An arginine stands out at this site on a thioesterase domain-containing protein from leotiomyceta: in the starting model, the 70-residue minibinder meets it with both a salt bridge and a cluster of hydrophobic side chains. All structures and binding effects here are computed predictions, not experimental findings.

Target sequence: MLGLDIAAKRKRVISDYPYRLEYRTRWSDNDVFGHMNNPYYGVLCDSVANQYLIERCGYTMHKSPQAAIIAHTYFDYFGSVEYPGVIEVGLRVARLGKSSVLYEVGIFKKGEPQVKAVGGSMHVWVSNDQGVLGRPTPEGMPAHVRRGYEALMEPGALSGEGGKEDEGKRKAKL

Starting binder: GFKLVKQFFKEGYVYDVWADEEEPGIFLVLVFEAPDEDYDPNNLLLVDFYLAFSEEDAERFVDDFIRRQQ

Modelled complex:
């Protein structure tokens, strides 16, 4: 299973993630034991990935001939998060294929260096006809989306270093 | 990319199995609703999908989906 090196995951720091989303927790995030209910980690994973596509890649689902389906998600937990609090949700790309992307998400309490959860999500890009989803295409994901994912494969790639595209393409064939 | 390795129609649905050419052992199963066996391949509604980690896993998902329709 992709991304299963638990020892490496436990050592993640926020600077391993080129993109992040800050989230203020809500009363309803907690389960009866006072910790974030497990389904909401998946919501955070989906949220950070889509926010990145929309805000940094200019992705517009209604106008794109391709869209992503979520084919797989998992989380490894090293501690809890809870209401009240502020968390940081870090996003990086662990593997990039022609039609697929494996995200890694790191969940941190703001101000604490230790990661609380590391998750992964595999998305597959398929044809999109005004919301009617179809099959993977020979072109794969949109070029501007691919460029955006390539920027998430290396720490610091979002600092305006646009000349790194060729290295990302080599890794993307994995 | 993904390569189509199996496709068939059964009782109102089209079943696709796609193999990931970049990561061996990964398969994408797609299930489309179709009005009949003479379906228009460009006019199908995707109703289910599944990422499988072996060909056997993909086949199991398809068989389970078929069974639930009976």
């Amino acid at each position: 299973m992709l991304g299963l090196d638990i020892a490496a995951k436990r050592k993640r720091v926020i600077s391993d993630y080129p993109y992040r989303l800050e989230y203020r927790t809500r009363w309803s995030d907690n389960d009866v034991f006072g910790h974030m209910n497990n389904p909401y980690y998946g919501v955070l994973c989906d949220s950070v990935a889509n926010q990145y596509l929309i805000e940094r890649c200019g992705y517009t689902m209604h106008k794109s001939p391709q869209a992503a389906i979520i084919a797989h998600t998992y989380f490894d937990y090293f501690g809890s998060v809870e209401y009240p609090g502020v968390i940081e949700v870090g996003l990086r790309v662990a593997r990039l294929g022609k039609s697929s992307v494996l995200y890694e998400v790191g969940i941190f309490k703001k101000g604490e260096p230790q990661v609380k959860a590391v998750g992964g999500s595999m998305h597959v890009w398929v044809s999109n006809d005004q919301g009617v989803l179809g099959r993977p295409t020979p072109e794969g994901m949109p070029a501007h989306v691919r460029r955006g994912y390539e920027a998430l494969m290396e720490p610091g790639a979002l600092s305006g270093e646009g000349g790194k595209e060729d290295e990302g393409k080599r890794k993307a064939k994995l | 990319g993904f390569k189509l390795v199996k496709q068939f129609f059964k009782e109102g649905y089209v079943y696709d199995v796609w193999a990931d050419e970049e990561e061996p052992g990964i398969f994408l199963v797609l299930v489309f609703e179709a009005p009949d066996e003479d379906y228009d391949p460009n006019n199908l509604l995707l109703v289910d999908f599944y990422l499988a980690f072996s060909e056997e896993d993909a086949e199991r998902f398809v068989d389970d989906f078929i069974r639930r329709q009976q």

The first candidate carries D16K, in the binder's second strand, where D16 forms the salt bridge with that arginine, target R135. The replacement is predicted to destabilize the complex. No reliable binding pose emerges, probably because an attraction has become a repulsion between positive charges. The starting design remains the running best.

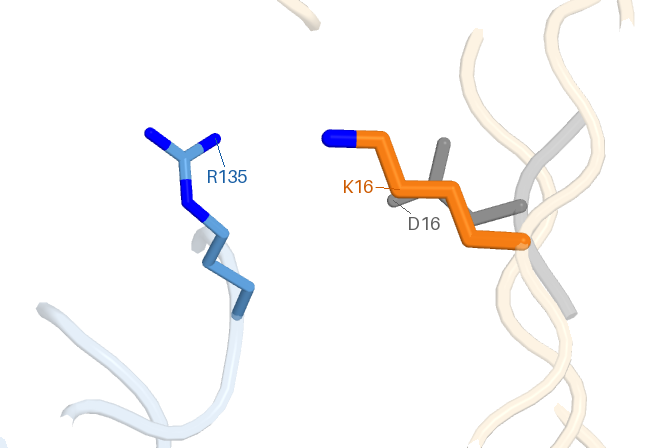
D16K beside target R135, with the old side chain in gray, the new one in orange and the target in blue. Dashes in these pictures mark polar contacts in a single prediction; only those that persist from model to model count as bonds in the text.

L30Y changes a third-strand leucine that also rests against target R135. With it in place, predicted binding is weaker than for the running best. The binder's placement becomes uncertain; tyrosine may be too bulky or polar for the space leucine fills.

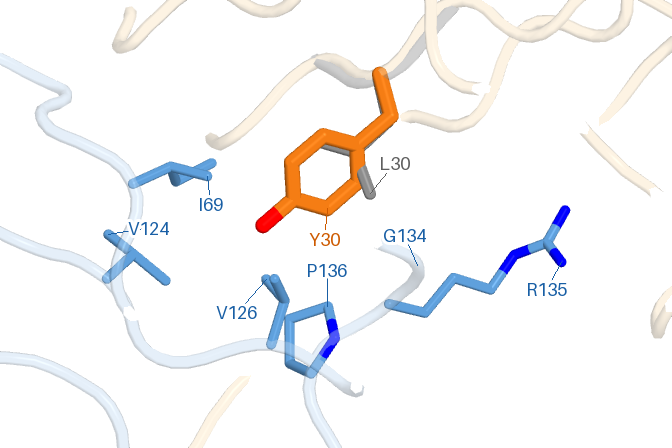
L30Y laid onto the earlier design's pose, near target V124, R135 and P136.

L51K puts a charge in the fourth strand, where leucine touches target A71, H72 and M122. The binder bearing it is expected to underperform the running best. It finds no convincing pose, perhaps because lysine must shed water to enter a largely nonpolar patch.

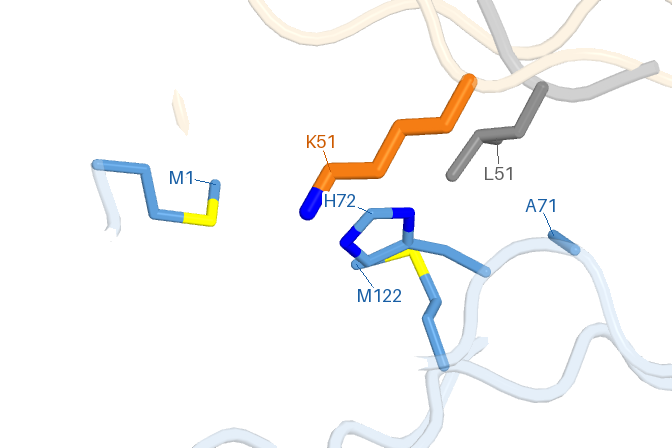
L51K with target M1, A71, H72 and M122.

E22D shortens a loop glutamate that lies against target G97 and hydrogen bonds to the backbone of K98. In modelled binding, this candidate is on par with the running best, so E22 stays. Aspartate only grazes those two residues, which suggests that close contact there adds little in this design.

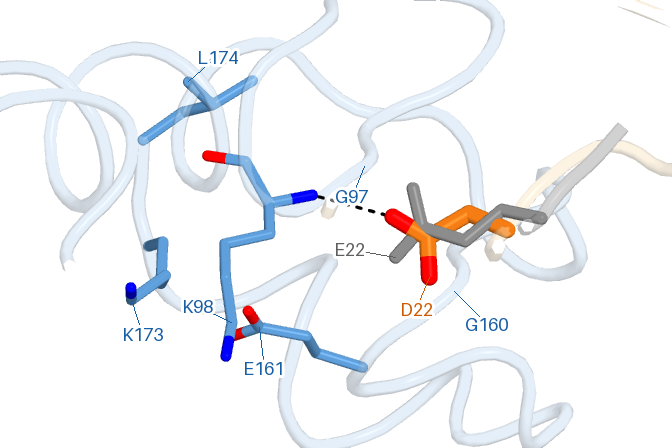
E22D with target residues including G97 and K98.

L46N replaces a fourth-strand leucine that packs against target L133. It leaves the binder's predicted hold on the target looser, and is dropped. The model offers no dependable pose. Asparagine is close to leucine in size, so lost hydrophobic character is the likelier cause.

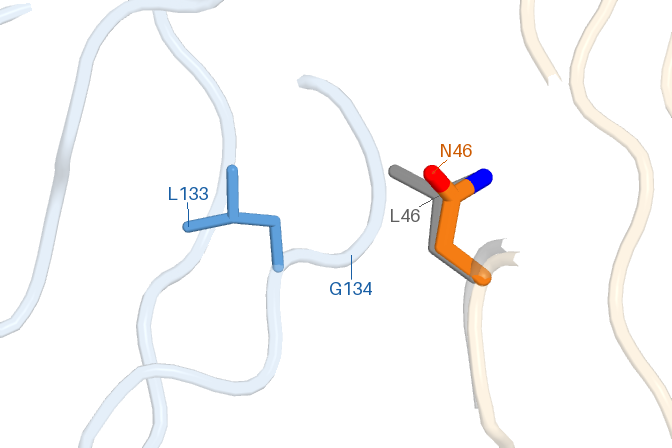
L46N with target L133 and G134.

L51A trims the leucine facing target A71, H72 and M122 to a methyl side chain. The computed stability of the complex is essentially unchanged, and L51 stays. Alanine reaches only A71. The extra packing thus seems dispensable, and lysine's trouble was probably its charge or length.

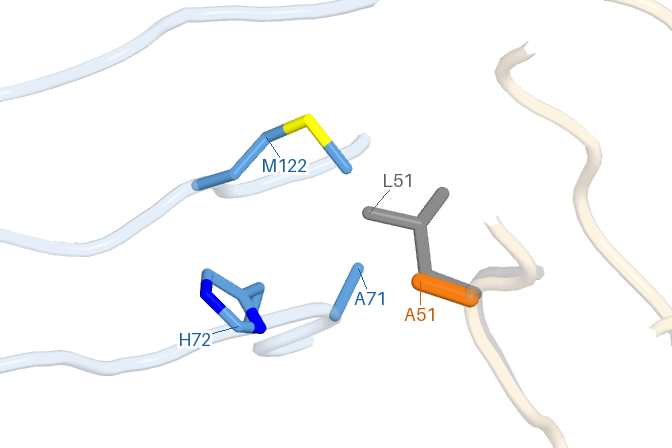
L51A with target A71, H72 and M122.

E23M alters a loop glutamate that merely brushes target L174. With methionine in place, predicted binding is stronger, and this candidate becomes the running best. M23 settles against target R95, L96 and M122, while target S100 gains packing from binder F2 and a hydrogen bond from binder D20. A flexible, nonpolar side chain apparently uses a surface that glutamate left unused.

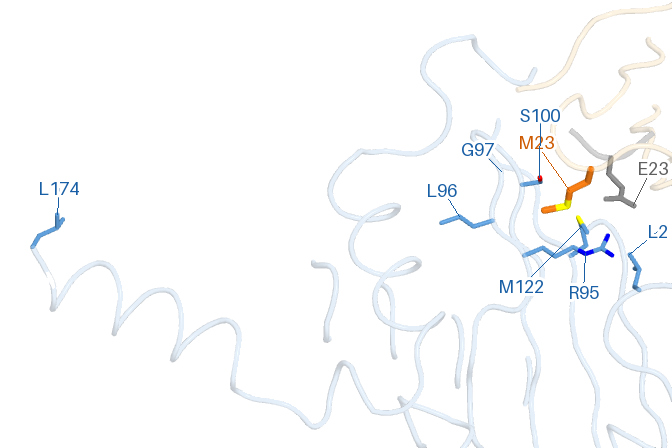
E23M with target residues including R95, L96, S100 and M122.

F53V, made with M23 now present, shrinks a loop phenylalanine that contacts target L2 and H72. This binder is predicted to underperform the running best. Valine makes no lasting contact with the target, although binder I26 picks up target M1. The shorter side chain probably cannot span the gap.

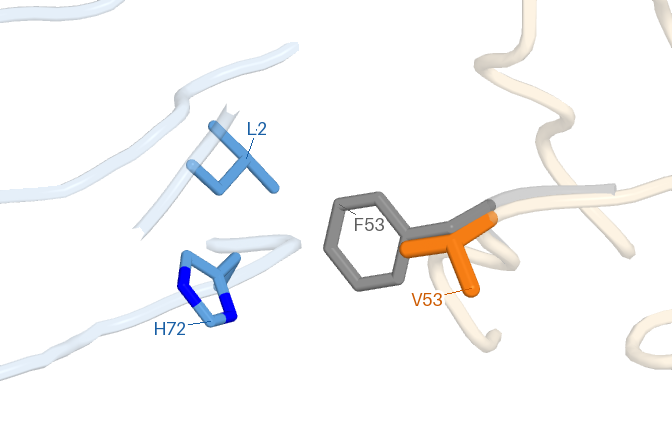
F53V with target L2 and H72.

F53I substitutes isoleucine for the same ring against target L2 and H72. In expected binding, it makes the binder inferior to the running best, so F53 stays. No trustworthy pose results. Together, the two replacements suggest that hydrophobicity alone is insufficient here, and that the ring's reach or flat face matters.

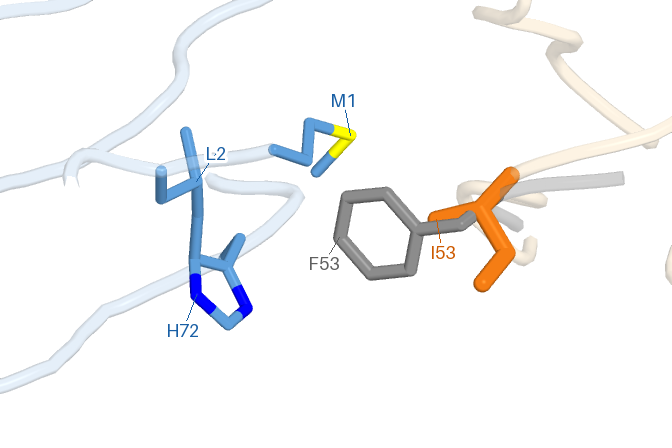
F53I with target M1, L2 and H72.

F49N exchanges a fourth-strand phenylalanine, lying across target I69, I70 and A71, for a small amide. It tightens the predicted hold, making E23M+F49N the running best. N49 still touches I69 and hydrogen bonds to the backbone of I70. Elsewhere, binder L46 gains target I69, and binder D20 loses its bond to target S100. Exposed backbone on a strand offers partners for an amide, which may explain the gain.

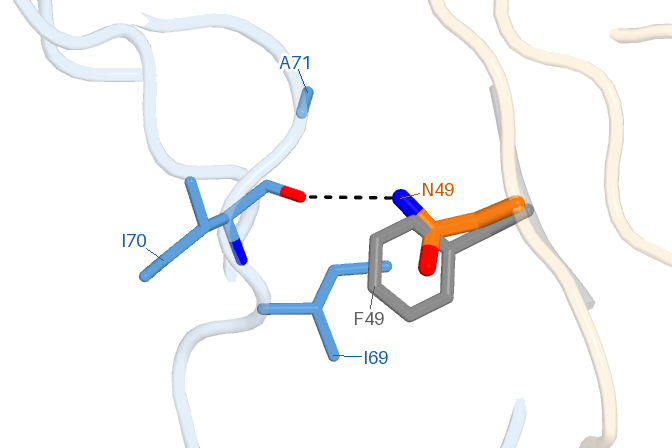
F49N with target I69, I70 and A71.

D20P replaces a second-strand aspartate that now only skims target S100. It is predicted to destabilize the complex severely. Proline has no persistent target contact, but so small a loss hardly explains the result. More likely its restricted backbone angles and missing amide hydrogen distort the strand and the following loop.

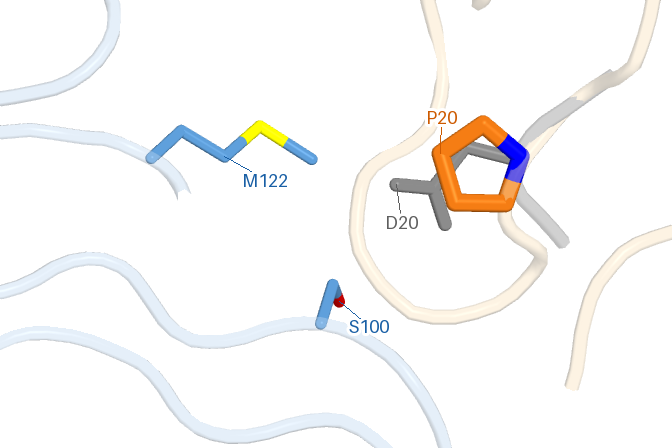
D20P with target S100 and M122.

N49D turns the amide that touches target I69 and bonds to the I70 backbone into a carboxylate. Computed binding is weaker than for the running best. D49 keeps I69 but loses the hydrogen bond, and binder L46 loses target L133. Since the shapes are nearly identical, asparagine's advantage probably lies in being neutral and able to donate a hydrogen bond.

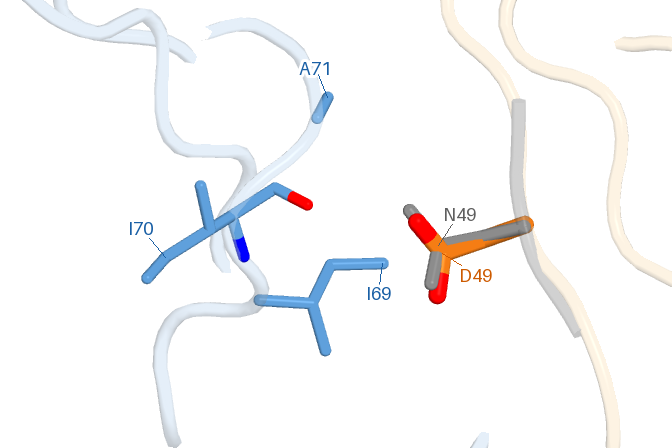
N49D with target I69, I70 and A71.

L44W enlarges a loop leucine in faint contact with target V132, L133 and R135. The binder bearing it is modelled to perform like the running best, and L44 stays. Tryptophan finds no stable contact, and two hydrogen bonds disappear: binder P41's backbone to target R135, and binder N49 to target I70. The contacts do not explain why these losses are tolerated.

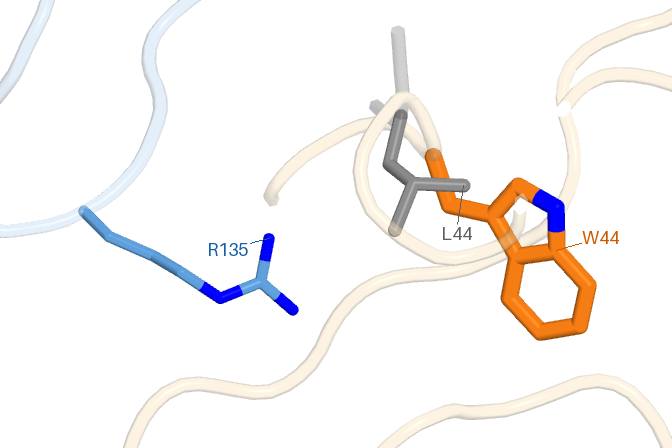
L44W with target R135.

L46W places tryptophan where the fourth-strand leucine meets target I69 and L133. In predicted binding, this makes the binder inferior to the running best. W46 retains only L133, though binder D20 regains its bond to target S100. Taken with L46N, this points to a preference for a medium-sized nonpolar side chain.

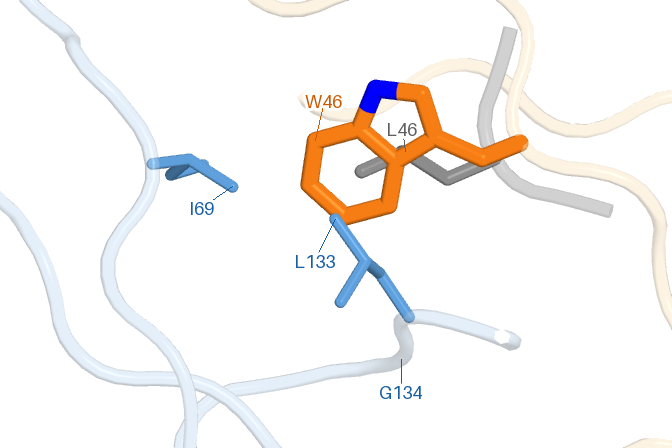
L46W with target I69, L133 and G134.

E22P removes the loop glutamate that touches target G97 and bonds to the K98 backbone. It leaves the expected hold far looser than the running best's. The binder can no longer be placed with confidence. Proline's side chain cannot make that bond, and its ring may also bend the loop carrying M23.

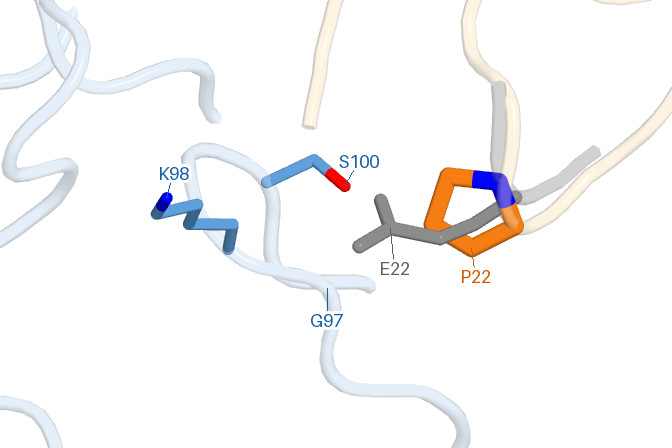
E22P with target G97, K98 and S100.

E22D, now on the E23M+F49N background, shortens the same glutamate at target G97 and K98. It is predicted to stabilize the complex and is carried forward. D22 keeps both the packing and the backbone hydrogen bond. Binder D20 bonds to target S100 and binder M23 packs against target L96 and S100, while binder P41 and L46 lose target R135 and L133, respectively. This replacement was neutral earlier; plausibly M23 now seats the loop where a shorter acid fits, although a role for N49 cannot be excluded.

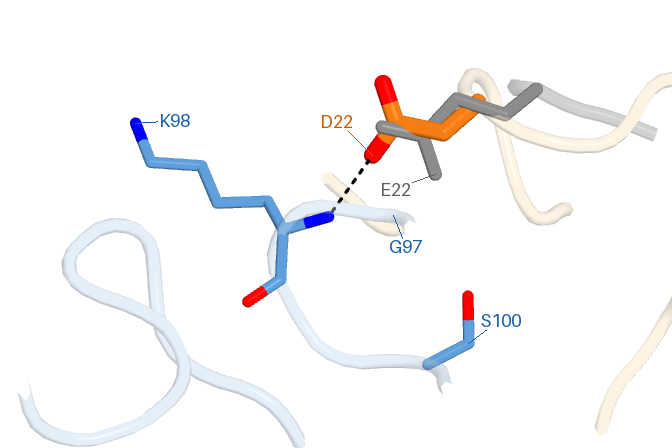
E22D with target G97, K98 and S100.

The best design overall is E22D+E23M+F49N, predicted to bind far better than the start, with a confidently modelled interface.

Final binder: GFKLVKQFFKEGYVYDVWADEDMPGIFLVLVFEAPDEDYDPNNLLLVDNYLAFSEEDAERFVDDFIRRQQ

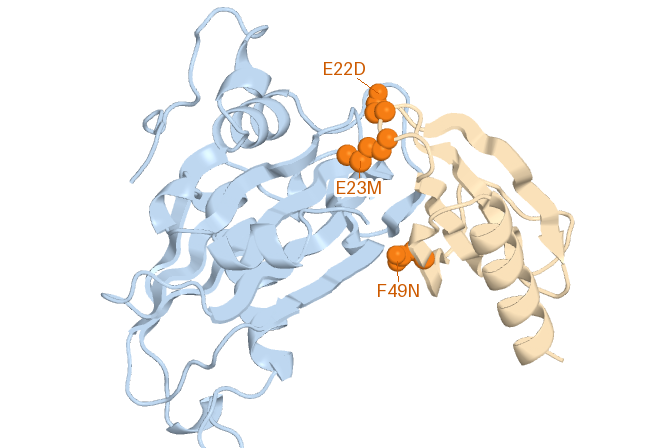
The whole final complex, with the target in pale blue, the binder in pale orange and side chains that differ from the start as orange spheres.

The predictions favor a binder that meets target R135 with an acid at position 16 and leucine at 30. Binder F2, W18, L28 and F32 complete the packing around target V124, R135 and P136, though none was varied. Along target R95 to S100, they favor a flexible nonpolar side chain at binder position 23 and, in the final background, a short acid at 22.

Along target I69 to H72, the preferred binder residues are a medium-sized hydrophobe at 46, a neutral amide at 49 and an aromatic ring at 53. The backbone hydrogen bond from N49 is not evident in the final model, so it may be only part of that residue's value. Binder position 51 accepts leucine or alanine, and added bulk at 44 brings no predicted benefit. The things to avoid are lysine at 16 or 51, tyrosine at 30, asparagine or tryptophan at 46, aspartate at 49, valine or isoleucine at 53 and, above all, proline at 20 or 22.